A histidine stands beside a greasy pocket in the target, an extracellular globin-E1-like protein from acorn worms (Enteropneusta). The binder, a 68-residue miniprotein, lays a loop against that histidine and two helices across the neighbouring surface. Every structure and outcome here is computed, with no experiment behind it.

Target sequence: MGCTSSAASDRPSKNDPLLDPPPPQELDPRIPLTARQKFSIQKSWKAIQRNMEGVGMDIFIRLFKAHPEYQDLFPEFKGMSEEKLRNSINFETHVGIFMNVIDECIDSLEDADHVINLLTKKGRKHANYGVKPEFISDIEEPFLASVKQLLEDRYSEKIEEIYKLTIKFILEHFINGLKESVG

Starting design: PPPSPDYPVLFFPDTSSAALVLALIALREEAARNGYTERRAERYKRLLERLLANPEARAAWERWEREQ

Folding the sequences together gives this model.
């Protein structure tokens, strides 16, 4: 029988009179979110988890519309209309893989080493395919637009800021990995 | 030789049916072996099952199975 429940329910340590029980675990400083923001995005992201392939296709279609030359990097998709892309199982599969990597990052925000290693490793794998850093950074606007469309009224200014911080973090570490290989 | 767990799959231009089959096999195995993301292994399994509706993907998967 320990005193943990009594100590956890009350009385202050010398550091902060409001820290009793122990404070919520703060995230590693390398993660650009507070613990509250992490909780918010993980909760919000559940809606995307129910439609991963649909959101992924929307992101890439938006990207290709804004930057038609990026579609040419994919021989299988070169020249396809939006309708053909949406009906291509290969496109659906590719964007599904992409979305699952993003999902792993969001699910693992409490483990900065894991997320950063995952992202930089994936970035390194792109070095030999002519992928430039701007292709990666250009995903941000399509990503935010697709999330906004899916969430509709649930896409507040606060949730938008959290998604911006998160996607910027993700894309920056992809780019860091990419640049390490080109080196 | 069997696909490497580090097989390039994320912004890679090789989105042929054969490449996607091999990528999903590797990703599913990596997720399952880590024990870290059992739900993720199941998601990759479902993506593979949907891809195998494509005859070229099914042929690539059958070739891979024969080579095991």
């Amino acid at each position: 029988m320990g005193c943990t429940s009594s100590a956890a329910s009350d009385r202050p340590s010398k550091n902060d009179p409001l820290l009793d029980p122990p404070p919520p675990q703060e995230l590693d400083p390398r993660i650009p979110l507070t613990a509250r923001q992490k909780f918010s995005i993980q909760k919000s992201w559940k809606a995307i988890q129910r439609n991963m392939e649909g959101v992924g296709m929307d992101i890439f279609i938006r990207l290709f519309k804004a930057h038609p030359e990026y579609q040419d990097l994919f021989p299988e998709f070169k020249g396809m209309s939006e309708e053909k892309l949406r009906n291509s199982i290969n496109f659906e599969t590719h964007v599904g893989i992409f979305m699952n990597v993003i999902d792993e990052c969001i699910d693992s925000l409490e483990d900065a080493d894991h997320v950063i290693n995952l992202l930089t490793k994936k970035g390194r794998k792109h070095a030999n395919y002519g992928v430039k850093p701007e292709f990666i950074s250009d995903i941000e606007e399509p990503f935010l637009a697709s999330v906004k469309q899916l969430l509709e009224d649930r896409y507040s200014e606060k949730i938008e800021e959290i998604y911006k911080l998160t996607i910027k973090f993700i894309l920056e570490h992809f780019i860091n990995g990419l640049k390490e290989s080109v080196g | 030789p069997p696909p490497s767990p580090d097989y390039p799959v994320l912004f890679f231009p090789d989105t042929s049916s054969a490449a996607l089959v091999l990528a999903l096999i590797a990703l599913r195995e990596e997720a399952a072996r880590n024990g870290y993301t059992e739900r993720r292994a199941e998601r990759y399994k479902r993506l593979l099952e949907r891809l195998l509706a494509n005859p070229e993907a099914r042929a690539a998967w059958e070739r891979w199975e024969r080579e095991q």

Edits are always to the binder, and the partners they touch belong to the target.

What comes of changing arginine 40 to glutamine and arginine 50 to lysine? In the second helix, Arg40 forms salt bridges with Asp103, Glu104 and Asp107, and Arg50 with Glu92. The pair is predicted to be very damaging, so the starting design remains the working design. No reliable pose emerges, and neither edit can be singled out.

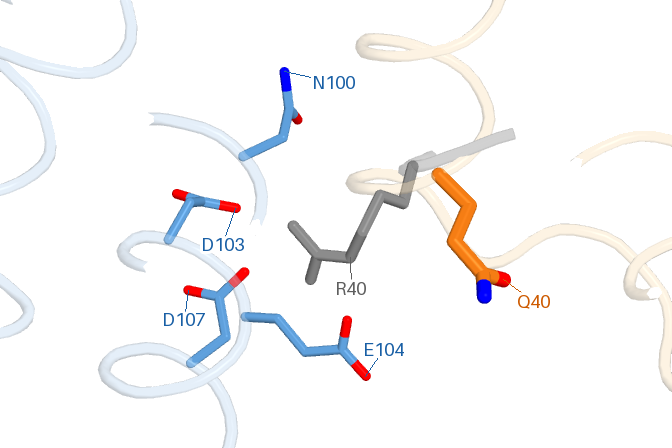
Arginine 40 to glutamine, overlaid on the earlier pose near Asp103, Glu104 and Asp107, with the old side chain gray, the new one orange and the target blue. These views use one predicted model apiece and draw its polar contacts as dashes; the discussion ignores those that don't recur across predictions.

How does the loop take aspartate 6 to asparagine with phenylalanine 11 to methionine? Asp6 pairs with Lys121 and touches Lys125; Phe11 lies against His126, Phe135, Ile136 and Ile139. This variant is far inferior by the score and is dropped. The model cannot place it with confidence, and the lost charge, the lost ring or both could be responsible.

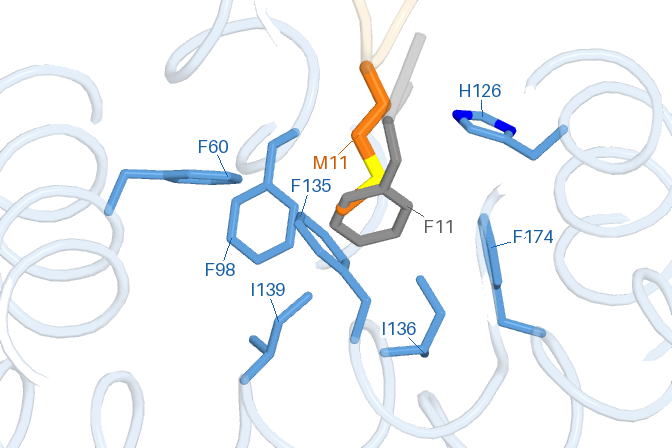
Phenylalanine 11 to methionine, near the target's His126, Phe135, Ile136 and Ile139.

What about tyrosine 44 to arginine, in the second helix? Tyr44 rests on Asn100. The variant underperforms badly in silico and is discarded. Arg44 only grazes Asn100, and the binder's Arg43 loses its contact there, despite gains elsewhere. A flat ring probably covers this surface better than a flexible, charged chain.

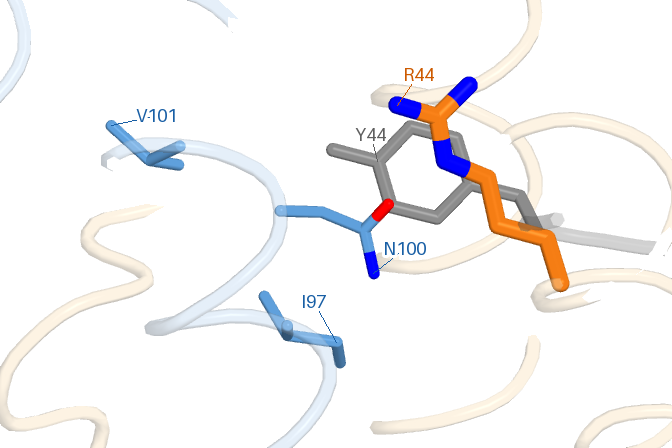
Tyrosine 44 to arginine, near the target's Ile97, Asn100 and Val101.

What does phenylalanine 12 to leucine do? This loop residue leans on Tyr129. The edit is predicted to be harmless, but is not adopted. Leu12 merely brushes Phe74, His94 and His126, suggesting that the ring's contact with Tyr129 is dispensable.

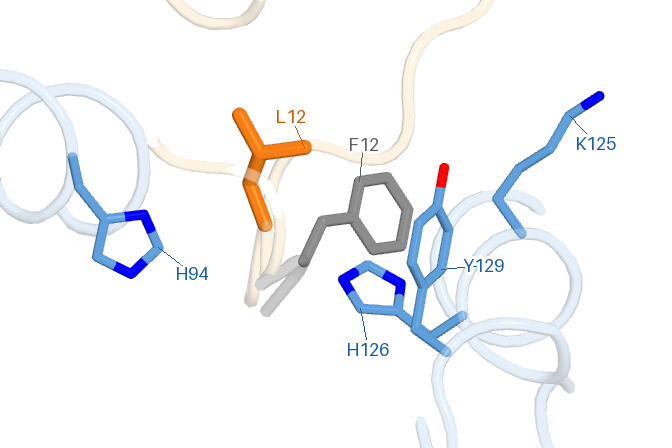
Phenylalanine 12 to leucine, near the target's His94, His126 and Tyr129.

And leucine 10 to phenylalanine? From the loop, Leu10 touches Phe98, His126 and Phe174, and makes a backbone hydrogen bond to His126. The edit is predicted to be advantageous and enters the working design. Phe10 keeps those contacts and adds Val101 and Ile102, so the larger ring likely fills hydrophobic space that leucine left empty.

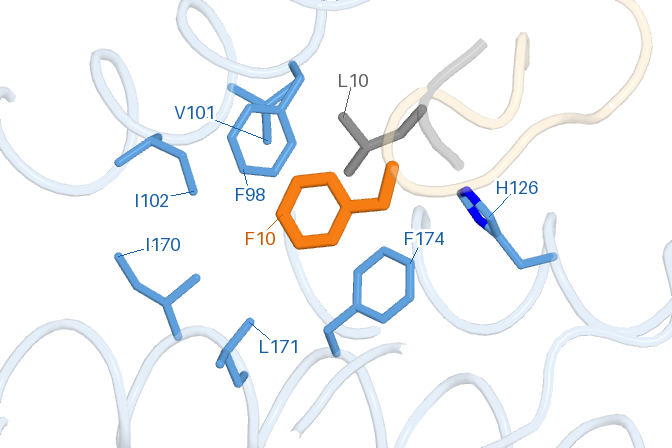
Leucine 10 to phenylalanine, among the target's Phe98, Val101, Ile102 and Phe174.

What follows from asparagine 34 to glutamate with arginine 40 to serine? Asn34, in the first helix, has no steady partner. Arg40 now bridges to Asp103 and Asp107, touches Glu104 and bonds to the backbone of Asn100. The variant outperforms the working design in silico, and both edits are carried forward. Glu34 pairs with Lys121, and Ser40 makes a backbone hydrogen bond with Asn100. The binder's Tyr36 reaches Leu118, and its Thr37 bonds to Glu104. The new charge pair or a closer fit around the smaller serine may help, but the credit cannot be divided.

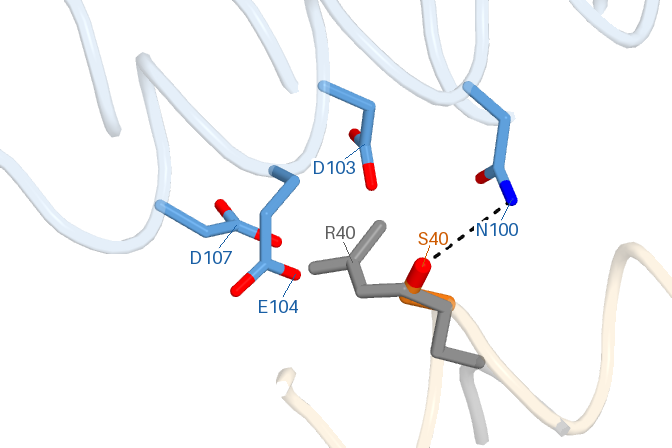
Arginine 40 to serine, near the target's Asn100, Asp103, Glu104 and Asp107.

How does asparagine 54 to aspartate fare? Asn54 follows the second helix and touches Ile89. The edit is predicted to be severely harmful and is left out. No dependable pose results, and this small contact does not explain so large a change.

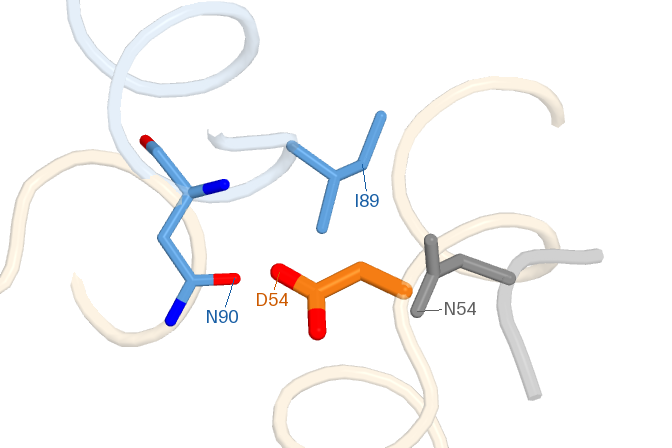
Asparagine 54 to aspartate, overlaid on the earlier pose near the target's Ile89 and Asn90.

What if leucine 27 to glutamine accompanies asparagine 54 to aspartate? Leu27, in the first helix, lies on Ile97, and Asn54 on Ile89. The variant is about level by the score, so the working design stands. Gln27 hydrogen-bonds to Lys122, while Asp54 still touches Ile89. Aspartate can evidently be accommodated, which casts doubt on a simple charge explanation for its effect alone.

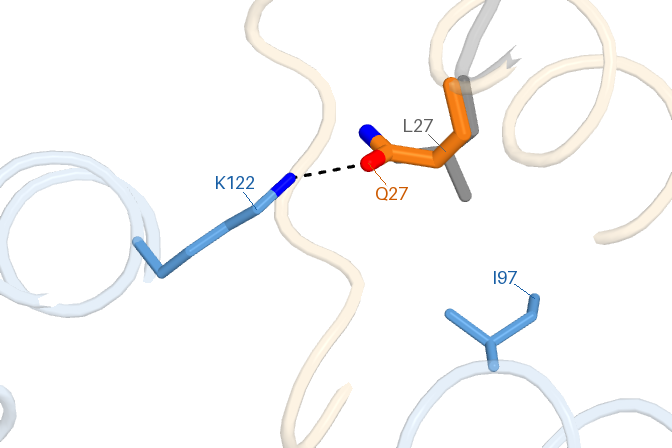
Leucine 27 to glutamine, near the target's Ile97 and Lys122.

What happens with aspartate 6 to asparagine alone? In the working design, Asp6 forms a salt bridge with Lys125. The variant is much inferior by the score and is set aside. It yields no trustworthy pose. Asparagine keeps the size but removes the charge, so attraction to the target's lysines probably helps seat the loop.

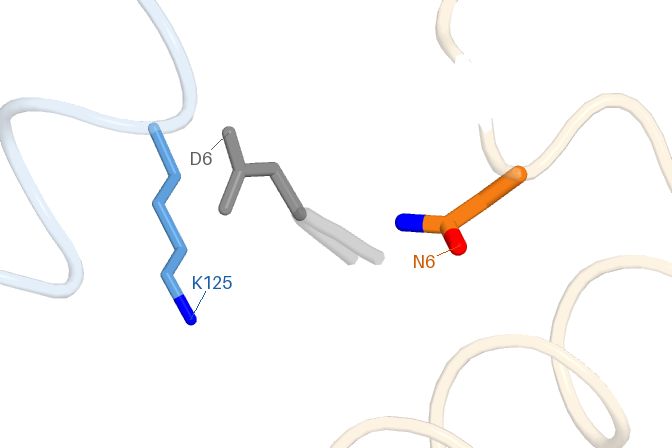
Aspartate 6 to asparagine, overlaid on the earlier pose near the target's Lys125.

Suppose aspartate 6 to asparagine comes with phenylalanine 12 to proline? The original residues contact Lys125 and Tyr129, respectively. The combination is predicted to be highly damaging and is not kept. Its placement is uncertain, and since the first edit does such harm alone, little is learned about proline.

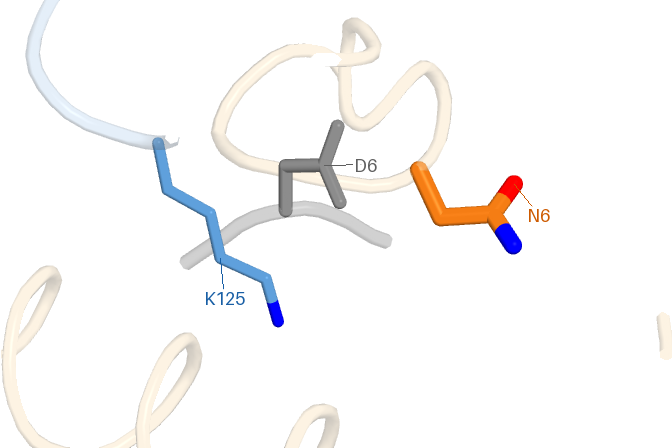
Aspartate 6 to asparagine, overlaid on the earlier pose beside the target's Lys125.

What, then, of phenylalanine 12 to proline by itself? Phe12 still leans on Tyr129. In silico the variant underperforms heavily, and it is rejected. The model finds no convincing pose. Since leucine was tolerated earlier, the likely trouble is proline's constrained backbone, which could distort the loop.

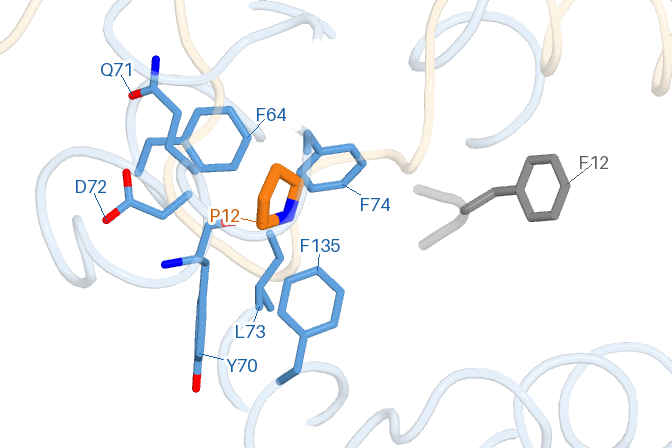
Phenylalanine 12 to proline, overlaid on the earlier pose near the target's Leu73, Phe74 and Phe135.

How does leucine 27 to glutamine do alone? Leu27 lies against Ile97. The edit is predicted to be tolerated, without displacing the working design. Gln27 again bonds to Lys122, and the binder's Arg43 pairs with Glu53. These polar gains may offset the lost hydrophobic contact.

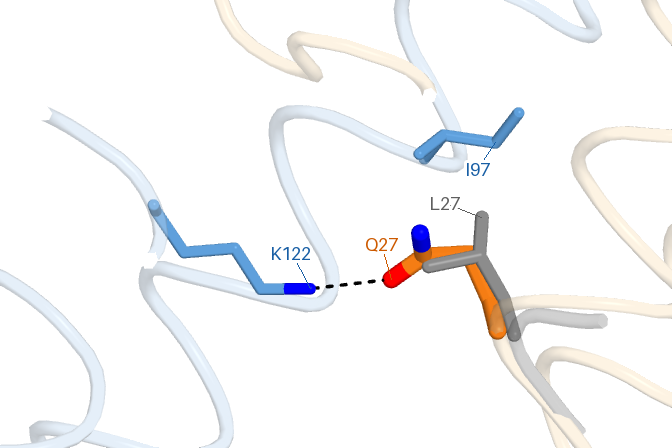
Leucine 27 to glutamine, with the target's Ile97 and Lys122.

What is the effect of phenylalanine 11 to alanine? Phe11 now nestles among Leu73, Phe74, Tyr129, Val131 and Phe135, its backbone bonded to His126. The edit is predicted to be very harmful and goes no further. No pose is credible, probably because a methyl group leaves this hydrophobic pocket largely empty.

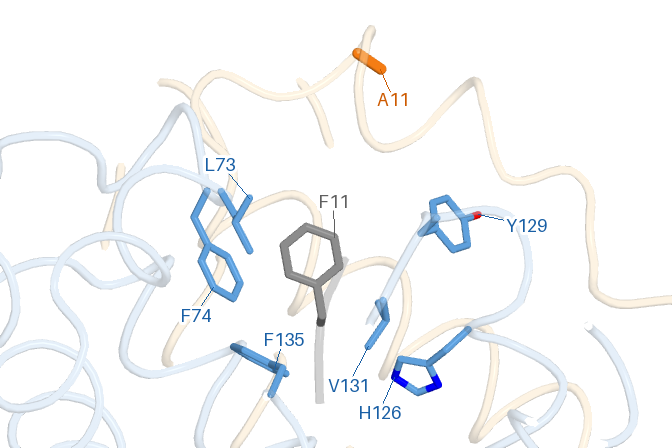
Phenylalanine 11 to alanine, overlaid on the earlier pose among the target's Leu73, Phe74, Tyr129 and Phe135.

What about phenylalanine 10 to tyrosine with threonine 15 to lysine? Phe10 now sits among Phe98, Ile136, Ile139 and Phe174. Thr15, also in the loop, touches Phe77 and His94 and makes a backbone bond to Asn90. By the score the variant is greatly inferior, and it is dropped. It has no settled pose. A buried hydroxyl or a long, charged side chain in a snug site could each be at fault.

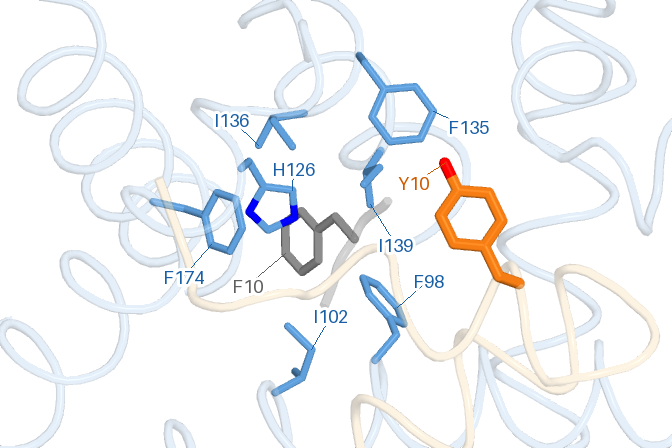
Phenylalanine 10 to tyrosine, overlaid on the earlier pose among the target's Phe98, Ile136, Ile139 and Phe174.

How does phenylalanine 11 to tyrosine compare? Phe11 occupies the pocket bounded by Leu73, Phe74, Tyr129, Val131 and Phe135. The edit is predicted to be harmless, and the working design is unchanged. Tyr11 loses the Phe135 contact and the His126 bond, but keeps the other packing and bonds to the backbone of Leu73. Retaining the ring and finding a polar partner likely compensate.

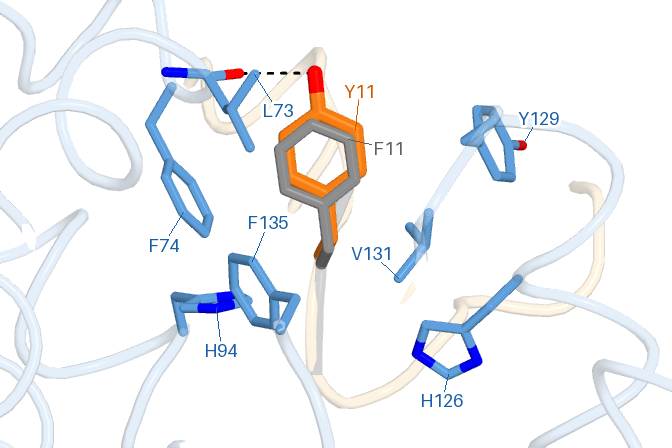
Phenylalanine 11 to tyrosine, near the target's Leu73, Phe74, Tyr129 and Val131.

The best design overall carries leucine 10 to phenylalanine, asparagine 34 to glutamate and arginine 40 to serine. It outperforms the start in silico, with a confidently modelled interface.

Final design: PPPSPDYPVFFFPDTSSAALVLALIALREEAAREGYTERSAERYKRLLERLLANPEARAAWERWEREQ

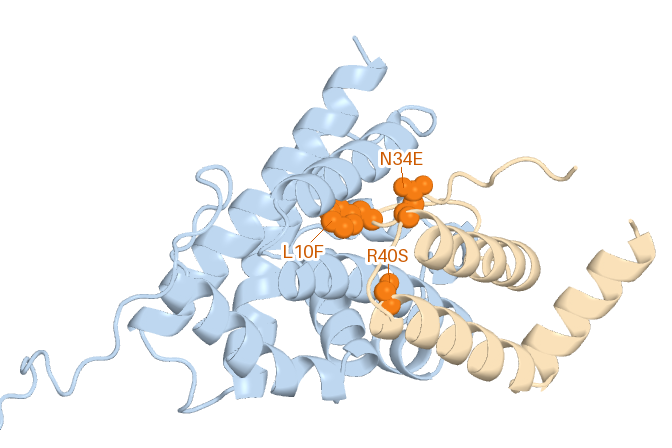
The final complex, with the target pale blue, the binder pale orange and the changed side chains as orange spheres.

For this target, the predictions favor a loop whose backbone bonds to His126 and whose rings fill the adjacent pockets: phenylalanine at binder position 10, and phenylalanine or tyrosine at 11. They favor aspartate at 6, facing the target's Lys125, and tyrosine at 44, over its Asn100. Glutamate at 34, facing the target's Lys121, and serine at 40 are supported as a pair. Binder position 12 accepts leucine, and 27 accepts glutamine. The predictions argue against removing the charge at 6, shrinking 11 to alanine, or placing proline at 12 or arginine at 44. Aspartate at 54 is risky, tolerated only alongside glutamine at 27.